# Side-chain replacements in a minibinder against dihydrofolate reductase

Target, dihydrofolate reductase from Actinomycetes: MSLVAIWAQAHDRAIGRDGTMAWHLPEDLVHFKRLTTGHPVIMGRRTYESLEEKYRPLPGRRNIVVTRTRRLFPGCDVVSSLEEAQQLVGDQLAWVMGGAQIYEASIPLLDGIVVTDIDITVEGADAFAPPLPVTGWDIVSADPDRGWHTAKNGMKYRFTALSRRGSSPWETDPLSE

Starting minibinder, 75 residues: MSERQKALRAYFKERGGDVLLLDTFFNFYEFDEALAALSKRFSEEELFEKLFEYAGGPEGNLNSIHEAFEKVLAE

In silico complex, binder last:
């Protein structure tokens, strides 16, 4: 059983501005879908509400919304904490997908993280990915090993997989294939 | 980017290091506190030289940069 996170970040760990991503990178959406499809996904209420209506709930995935409100989210499981979400998913590999507060709260619980770095600066960013301690988290894969991919729209991006030291959240390299 | 990050970046760049990999490392890890602690134990020049050499100099990759920090912190 493993709890893992996935996010995309610009320079300075920026993940959002005014409640949305400040970039359009279809190659990252394909990557996200490939990794998360068939697994539970866990997100905060604001992240769920930021999804386009046609992707609410995300298809092919058990959607778990973390909120303390007493509101129904059709097609989703609703829990009040990450610990409750962990109990709900049991032994399954489950993906935390944001937002910033949920990512930060997840750090003590995560076994692994997959990050997309995008070579842009977001002026006025107001949501950020949490940093990791220098010790205790290992980089286990990178794609590409050196340099950057270039998207069709010219944006530079790269993928990295990290694991908590002593954990084996991945059966195979998540960045393969 | 902090002033310490900028100084280390300049050190790497001047000596042929891969500053894009260093920038990526800066995006993952909280290391300003680590650099501050190390600056009490090493002069800036000694620290940067150790980090660059342990990281593998111009041939370092993301993993070797991370390992260099861990190695210097353990000393």
């Amino acid at each position: 059983m493993s709890l893992v996170a996935i996010w995309a970040q610009a320079h300075d760990r920026a993940i959002g501005r005014d409640g949305t991503m400040a970039w359009h990178l279809p190659e990252d959406l394909v990557h996200f879908k490939r990794l998360t499809t068939g697994h539970p996904v866990i997100m905060g209420r604001r992240t769920y509400e930021s999804l386009e209506e046609k992707y609410r709930p995300l298809p092919g995935r058990r959607n778990i919304v973390v909120t303390r409100t007493r509101r129904l989210f059709p097609g989703c499981d609703v829990v009040s904490s990450l610990e409750e979400a962990q109990q709900l998913v049991g032994d399954q590999l489950a993906w935390v997908m944001g937002g910033a507060q949920i990512y930060e709260a997840s750090i003590p619980l995560l076994d692994g993280i997959v990050v997309t770095d995008i070579d842009i600066t977001v002026e006025g960013a107001d949501a950020f990915a949490p940093p990791l301690p220098v010790t205790g988290w290992d980089i286990v894969s990178a794609d590409p090993d050196r340099g950057w991919h270039t998207a069709k729209n010219g944006m530079k991006y790269r993928f990295t997989a990290l694991s908590r030291r002593g954990s084996s959240p991945w059966e195979t390299d998540p960045l393969s294939e | 980017m902090s002033e310490r990050q900028k100084a280390l970046r300049a050190y790497f760049k001047e000596r042929g290091g891969d500053v894009l990999l260093l920038d990526t490392f800066f995006n993952f890890y909280e290391f300003d506190e680590a650099l501050a602690a190390l600056s009490k134990r090493f002069s800036e020049e000694e620290l940067f030289e150790k980090l660059f050499e342990y990281a593998g100099g111009p041939e370092g990759n993301l993993n070797s940069i991370h390992e260099a920090f861990e190695k210097v912190l353990a000393e």

The site combined target strands carrying Val115, Asp117, Ile139, Thr160 and Leu162 with loops around Asp12, Leu132 and Arg146. In the starting binder, Asn27 and Phe28 at the end of helix 2 met this surface together with loop residues Tyr29 and Glu30. Binder helix 5 added Leu62, His66, Glu70 and Leu73 around target Val134, Ile139 and Arg165.

All structures and binding outcomes described here were predicted by computation, not measured in a laboratory. Each mutant was made from, and compared with, the best design up to that point, called the incumbent. Replacements always refer to the binder.

## Helix 5 and the preceding loop

The mutant p.Pro58Glu/p.Glu70Asp underperformed the starting design in silico. Binder Pro58 had only grazed target Arg146, while Glu70 had formed a salt bridge with target Arg165, close to the like charge of Asp138. A shorter aspartate might struggle to reach the arginine, but the mutant could not be placed reliably on the target, and neither replacement was tested alone.

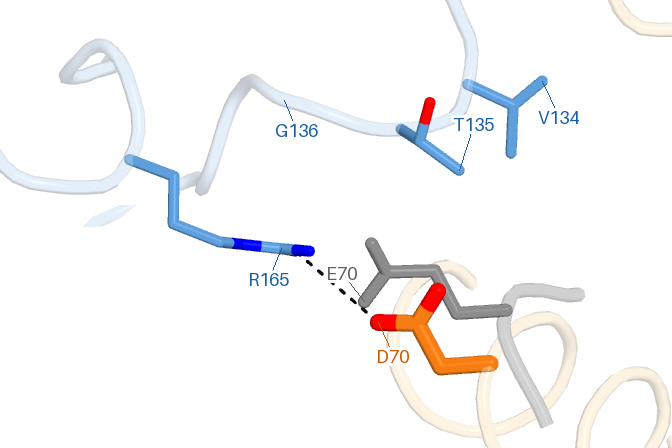
The p.Glu70Asp replacement, with the old side chain in gray, the new one in orange, and target Val134, Thr135, Gly136 and Arg165 in blue. These views use one predicted model apiece and draw its polar contacts as dashes; the description keeps to bonds found in a majority of the models.

With p.His66Lys, predicted binding was essentially unchanged, and the starting design was retained. The histidine had hydrogen-bonded to the backbones of target Val134 and Trp137. Lysine kept the Trp137 bond and formed a salt bridge with target Asp138, but lay near positively charged Arg165, and binder Leu73 lost contact with Val134. These effects plausibly cancelled.

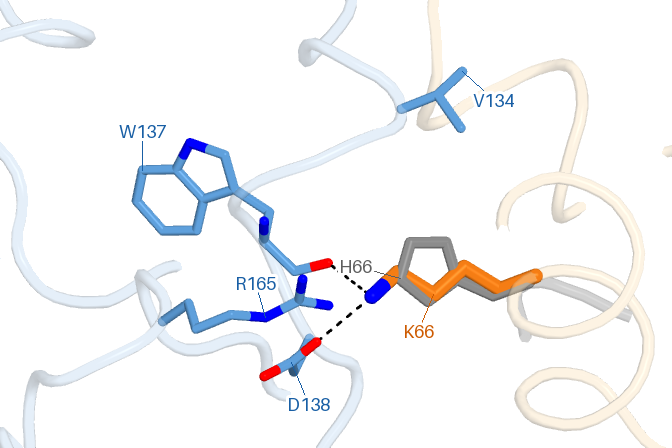
The p.His66Lys replacement beside target Val134, Trp137, Asp138 and Arg165.

The loop replacement p.Glu59Ser scored level with the incumbent and was not kept. Both glutamate and serine made only marginal contact with target Arg146, suggesting that the negative charge had contributed little despite the nearby arginine.

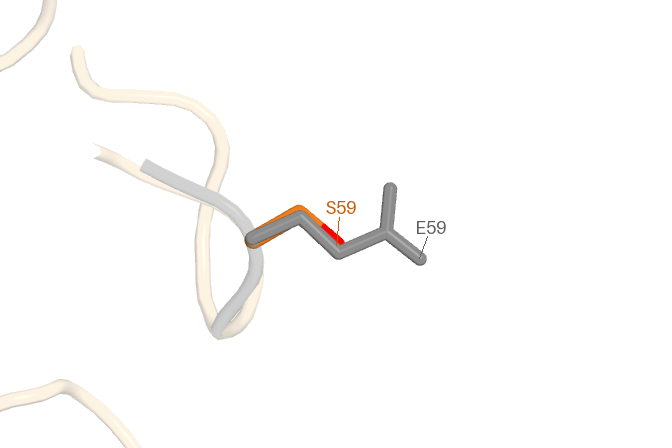
The p.Glu59Ser replacement, with no target residue near enough to be drawn.

## Helix 2, the central loop and helix 3

A predicted loss followed p.Leu20Ala/p.Asn27His. Binder Leu20 had merely brushed target Trp148, whereas Asn27 had hydrogen-bonded to target Asp117 and the backbones of Ala10 and Asp12. No dependable model of the mutant complex emerged. A histidine ring may fit poorly where a compact amide satisfied several polar partners, although the alanine could also have contributed.

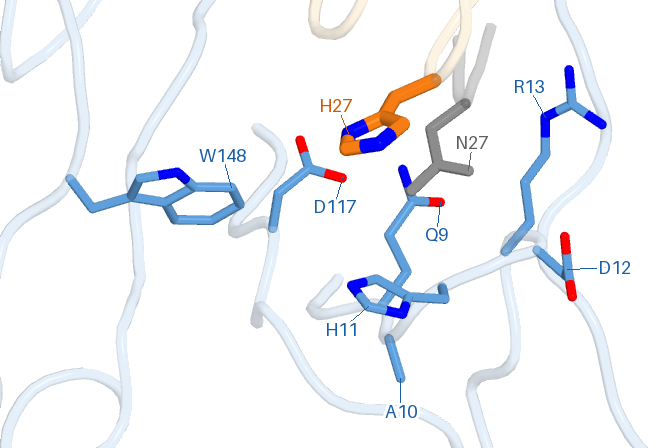
The p.Asn27His replacement among target residues including Ala10, Asp12, Arg13 and Asp117.

The pair p.Tyr29Phe/p.Glu30Asn made no appreciable difference in silico, so the incumbent stood. Phenylalanine gave up the tyrosine's hydrogen bond to the target Trp137 backbone and its contact with Pro133, but reached Leu162. Asparagine, like glutamate, rested against target Pro131 and shared a backbone hydrogen bond with Leu132. This mutant alone could not distinguish neutral replacements from opposing ones.

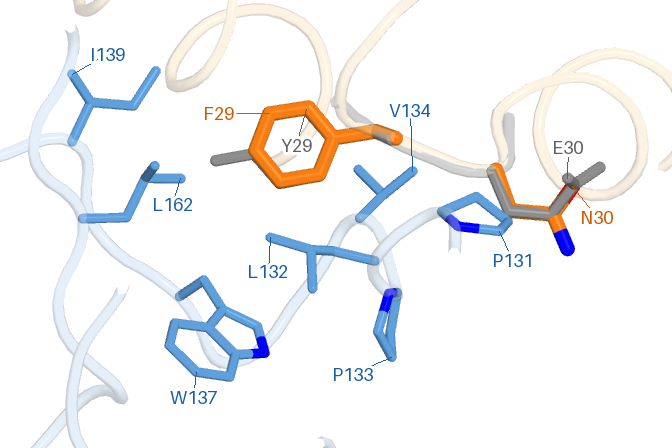
The p.Tyr29Phe/p.Glu30Asn replacements with target Pro131 to Val134, Trp137, Ile139 and Leu162.

The mutant p.Asn27Ile/p.Glu30Phe scored far below the incumbent, and its position on the target was uncertain. Isoleucine cannot supply the side-chain hydrogen bonds that binder Asn27 had made, which offered a likely explanation. The effect of a bulky phenylalanine beside target Pro131 could not be separated from this.

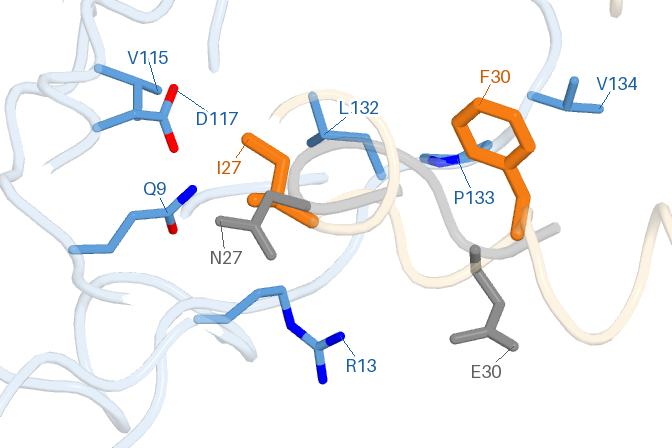
The p.Asn27Ile/p.Glu30Phe replacements near target Gln9, Arg13, Asp117 and Leu132.

On its own, p.Tyr29Phe outperformed the starting design in silico and became the incumbent. The ring again lost the bond to target Trp137 and lay against Leu132, Val134, Ile139 and Leu162. Elsewhere, the binder Pro58 backbone gained a hydrogen bond to target Arg146, and binder His66 met target Ile139. This largely nonpolar pocket apparently preferred a ring without a hydroxyl, a group that is costly to remove from water. The comparison also implied that p.Glu30Asn had offset the benefit in the earlier pair.

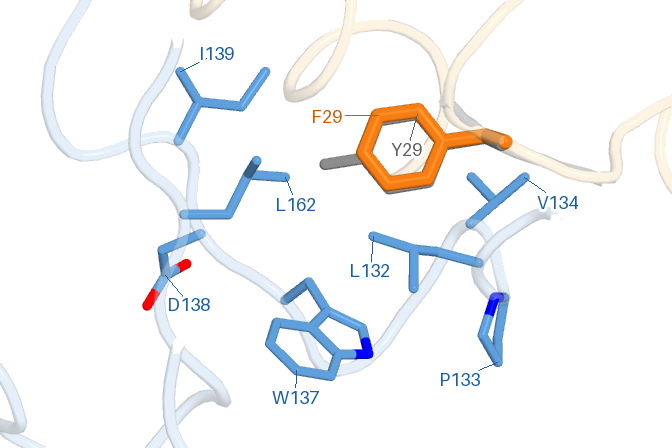
The p.Tyr29Phe replacement amid target Leu132, Val134, Trp137, Ile139 and Leu162.

At the same position, p.Phe29Leu was predicted to impair binding severely. No trustworthy bound arrangement was obtained, so the leucine's contacts were unknown. Hydrophobicity alone seemed insufficient: a smaller, branched side chain probably could not span the pocket between target Leu132, Val134 and Leu162 as the flat ring had.

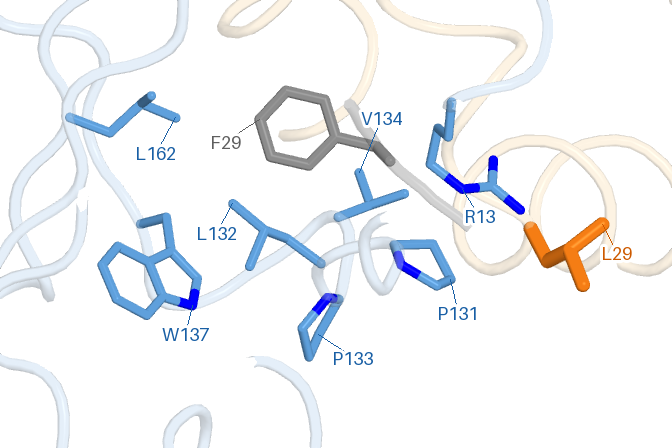
The p.Phe29Leu mutant laid onto the earlier design's pose, with target Leu132, Pro133, Val134, Trp137 and Leu162.

The combination p.Leu20Asp/p.Phe31Thr produced a large predicted gain, and both replacements were carried forward. In the incumbent, binder Leu20 had packed against target Trp148, which aspartate hardly reached. Binder position 31, in helix 3, only skimmed target Val134 before and after, and the Pro58 backbone bond was lost. These contacts did not explain the gain. Removing exposed hydrophobic side chains may have helped, but neither replacement could be credited individually.

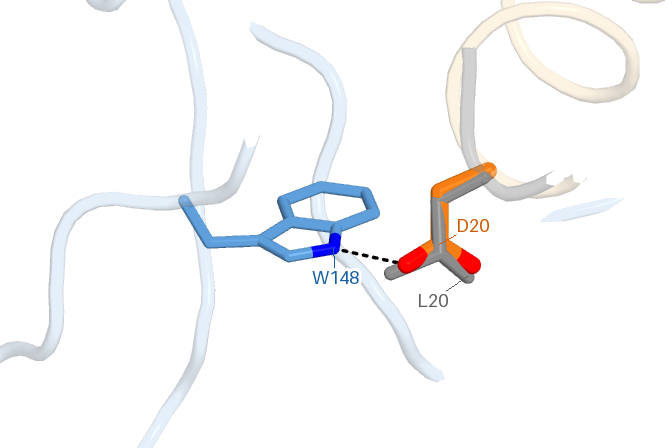
The p.Leu20Asp replacement next to target Trp148.

## The flank around target Arg146 and Arg165

The mutant p.Gly60Asp/p.His66Met underperformed the new incumbent by a wide margin in silico. Aspartate preserved the backbone hydrogen bond to target Arg146. Methionine leaned on target Trp137, giving up the histidine's bond to the Val134 backbone and its packing against Ile139. Binder Glu59 and Leu73 also lost contacts, while Phe29, Ala34 and Asn63 gained some. Either the missing polar anchor or the loss of glycine's flexibility could have been responsible.

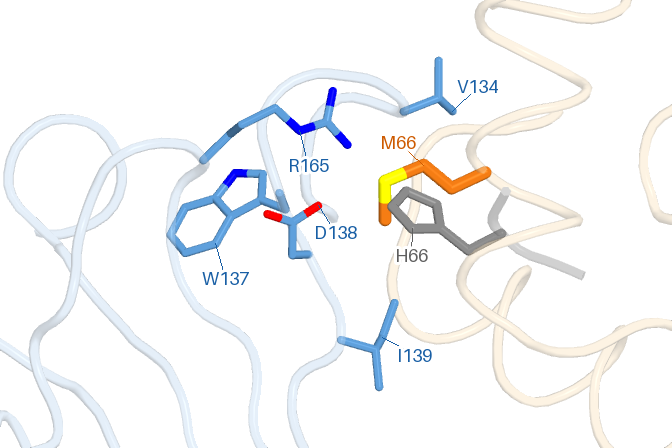
The p.His66Met replacement alongside target Val134, Trp137, Asp138, Ile139 and Arg165.

Weaker binding was predicted for p.Leu21Phe/p.Glu70Gln. Binder Leu21 had rested on target Arg146, whereas phenylalanine made only glancing contact with target Arg158. Glutamine reduced the salt bridge with target Arg165 to a hydrogen bond, and the binder Phe26 backbone lost its bond to target Arg13. Both the looser packing and the missing charge were plausible causes.

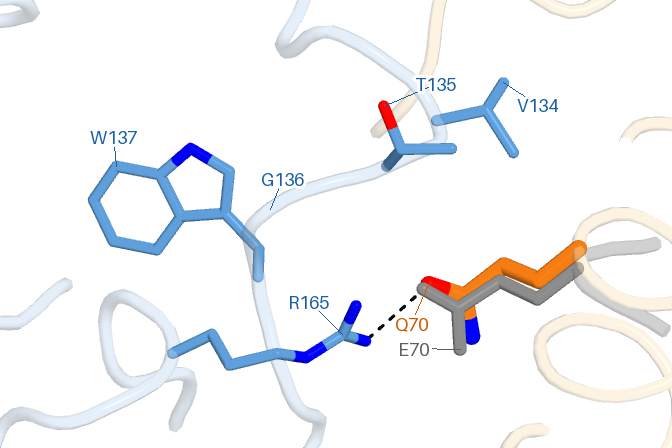
The p.Glu70Gln replacement with target Val134 to Trp137 and Arg165.

## The target strands and their bordering loops

The mutant p.Val19Pro/p.Phe28Arg scored below the incumbent. Binder position 19 had no stable target contact in either form, although proline can disturb a helix. Arginine kept the backbone bond to target Leu132 and the contact with Val115, but exchanged packing against Asp117 and Thr160 for Leu162. Binder Asn27 gained a bond to target Gln9, while binder Asp18, Phe26 and Glu59 lost polar links to target arginines. A charge on a mostly nonpolar patch, a distorted helix, or both may have caused the loss.

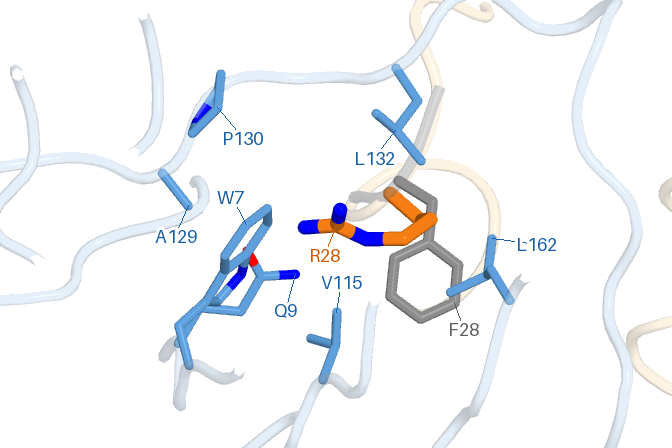
The p.Phe28Arg replacement near target Gln9, Val115, Leu132 and Leu162.

For p.Asn27Lys/p.Glu70Trp, the predicted loss was large. Lysine lay against target His11 and made none of the asparagine's hydrogen bonds to Ala10, Asp12, Arg13 or Asp117. Tryptophan packed against target Thr135 and Arg165 in place of the salt bridge. Both replacements thus traded specific polar interactions for simple contact, which apparently did not compensate.

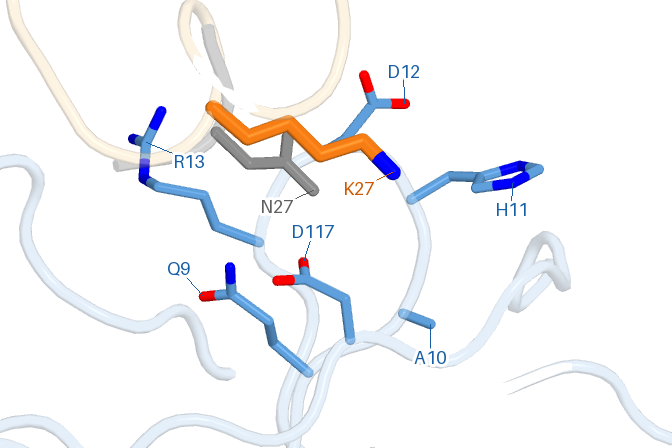
The p.Asn27Lys replacement beside target Gln9 to Arg13 and Asp117.

The single mutant p.Phe29Trp was predicted to bind much more weakly than the incumbent. Tryptophan retained the contacts that phenylalanine made in this design, with target Leu132, Pro133, Val134 and Leu162, and added Ile139. Lost contacts therefore did not account for the result. Together with the tyrosine and leucine variants, it suggested a pocket selective for size and shape, in which the larger indole sat poorly.

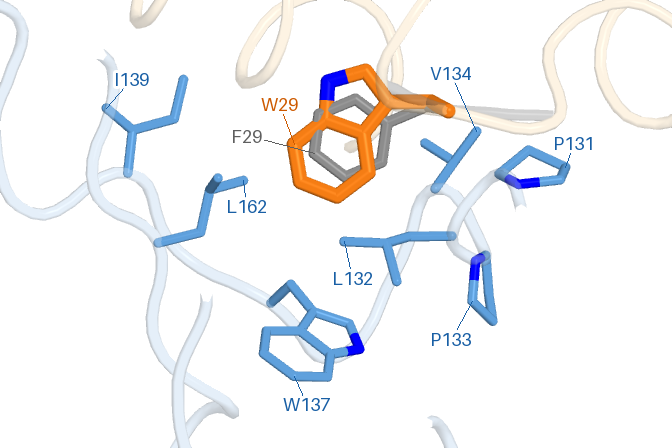
The p.Phe29Trp replacement among target Leu132, Pro133, Val134, Ile139 and Leu162.

Introducing p.Asn61Asp/p.Leu62Arg gave a mutant that scored far below the incumbent. Binder position 61 lost its faint contact with target Arg146, while the new arginine stayed against target Ile139 and formed a salt bridge with Asp145. Binder Phe28, Phe29 and Ala34 gained packing, but the Glu59 and Gly60 backbones lost their bonds to target Arg146, and Asn27 lost its bond to target Asp12. The new ion pair may have come at the cost of the surrounding hydrogen bonds.

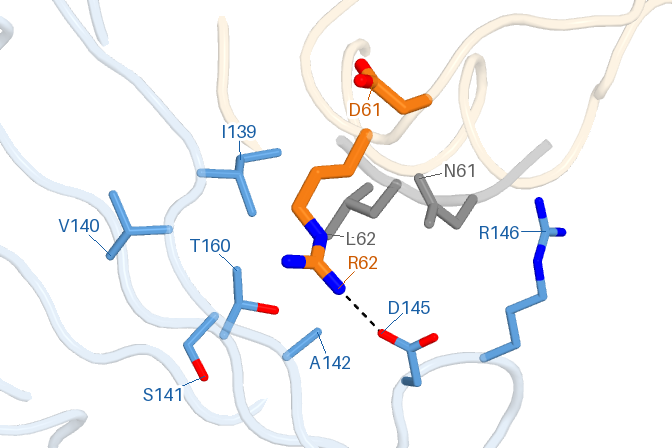
The p.Asn61Asp/p.Leu62Arg replacements with target Ile139, Ala142, Asp145 and Arg146.

The replacement p.Phe28Ile was predicted to improve binding greatly and was carried forward. Isoleucine kept the backbone hydrogen bond with target Leu132 and the contact with Thr160, but packed against Leu132 and Leu162 instead of Val115 and Asp117. Binder Thr24 also reached target Arg158, the Asn27 backbone bonded to target Gln9, and Phe29 regained target Ile139. A compact, uncharged side chain probably suited this patch better than phenylalanine or arginine, allowing its neighbours to settle against the target.

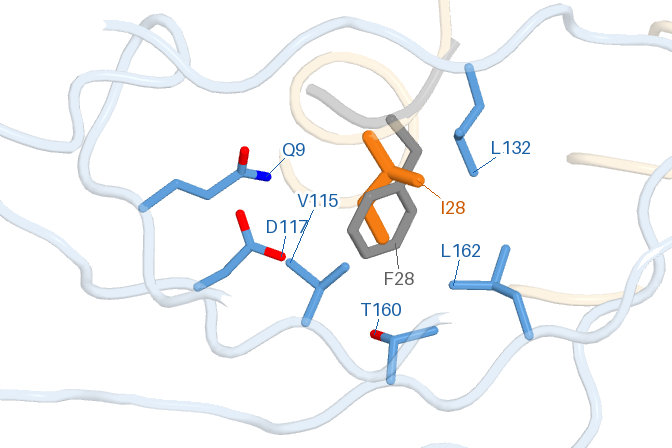
The p.Phe28Ile replacement amid target Val115, Asp117, Leu132, Thr160 and Leu162.

The mutant p.Thr31Ile performed on a par with the incumbent in silico and was not adopted. Threonine and isoleucine both lay at the limit of contact with target Val134, so the added hydrophobic surface presumably had little to pack against.

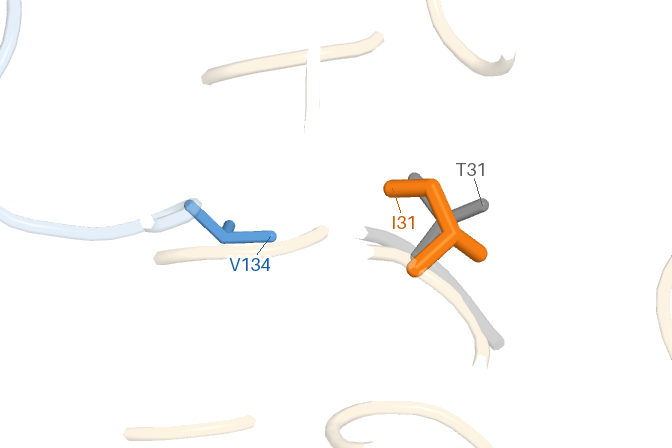
The p.Thr31Ile replacement next to target Val134.

## The interface as a whole

The best design in the series carried p.Leu20Asp/p.Phe28Ile/p.Tyr29Phe/p.Phe31Thr. It scored far above the starting design in silico, and its interface was modelled with confidence.

Its sequence was: MSERQKALRAYFKERGGDVDLLDTFFNIFETDEALAALSKRFSEEELFEKLFEYAGGPEGNLNSIHEAFEKVLAE

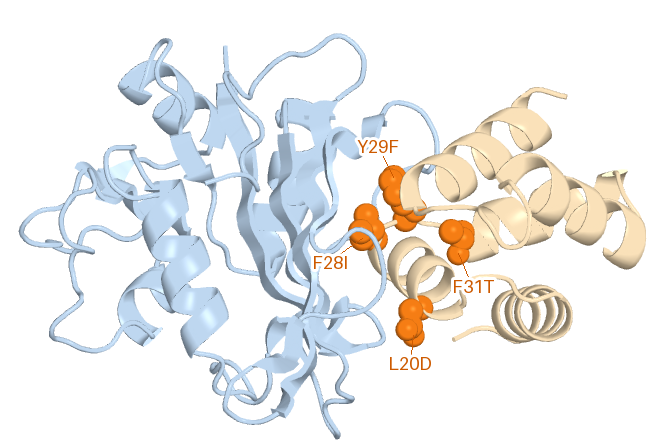
The whole final complex, with the target in pale blue, the binder in pale orange and the side chains that differ from the start as orange spheres.

The predictions favored an interface centred on binder positions 27 to 30. Asparagine at 27 supplied a small amide for target Asp117 and the backbone around Ala10 to Arg13. Isoleucine at 28 fitted against target Leu132, Thr160 and Leu162. Phenylalanine at 29 suited the adjacent nonpolar pocket better than tyrosine, and far better than leucine or tryptophan. Glutamate appeared preferable to asparagine at 30, and the backbones of positions 28 and 30 both bonded to target Leu132.

Around this core, the favored design kept binder His66 bonded to the target Val134 backbone, Glu70 paired with target Arg165, and Leu62 and Leu73 on target Ile139 and Val134, respectively. Target Arg146 was held by binder Asp18, Leu21 and the backbone at 59 and 60. Binder Asp20 and Thr31 were favored as a pair, with the aspartate hydrogen-bonding to target Trp148 in the final model. Serine at 59, lysine at 66 and isoleucine at 31 were tolerated without predicted benefit.

The predictions argued most directly against a much smaller or larger side chain at binder position 29. They also disfavored mutants that replaced Asn27 or Glu70, put arginine at 28 or 62, or put methionine at 66, although each of these included a second replacement. An added salt bridge or extra contact was no assurance of a predicted gain, especially when existing hydrogen bonds were lost.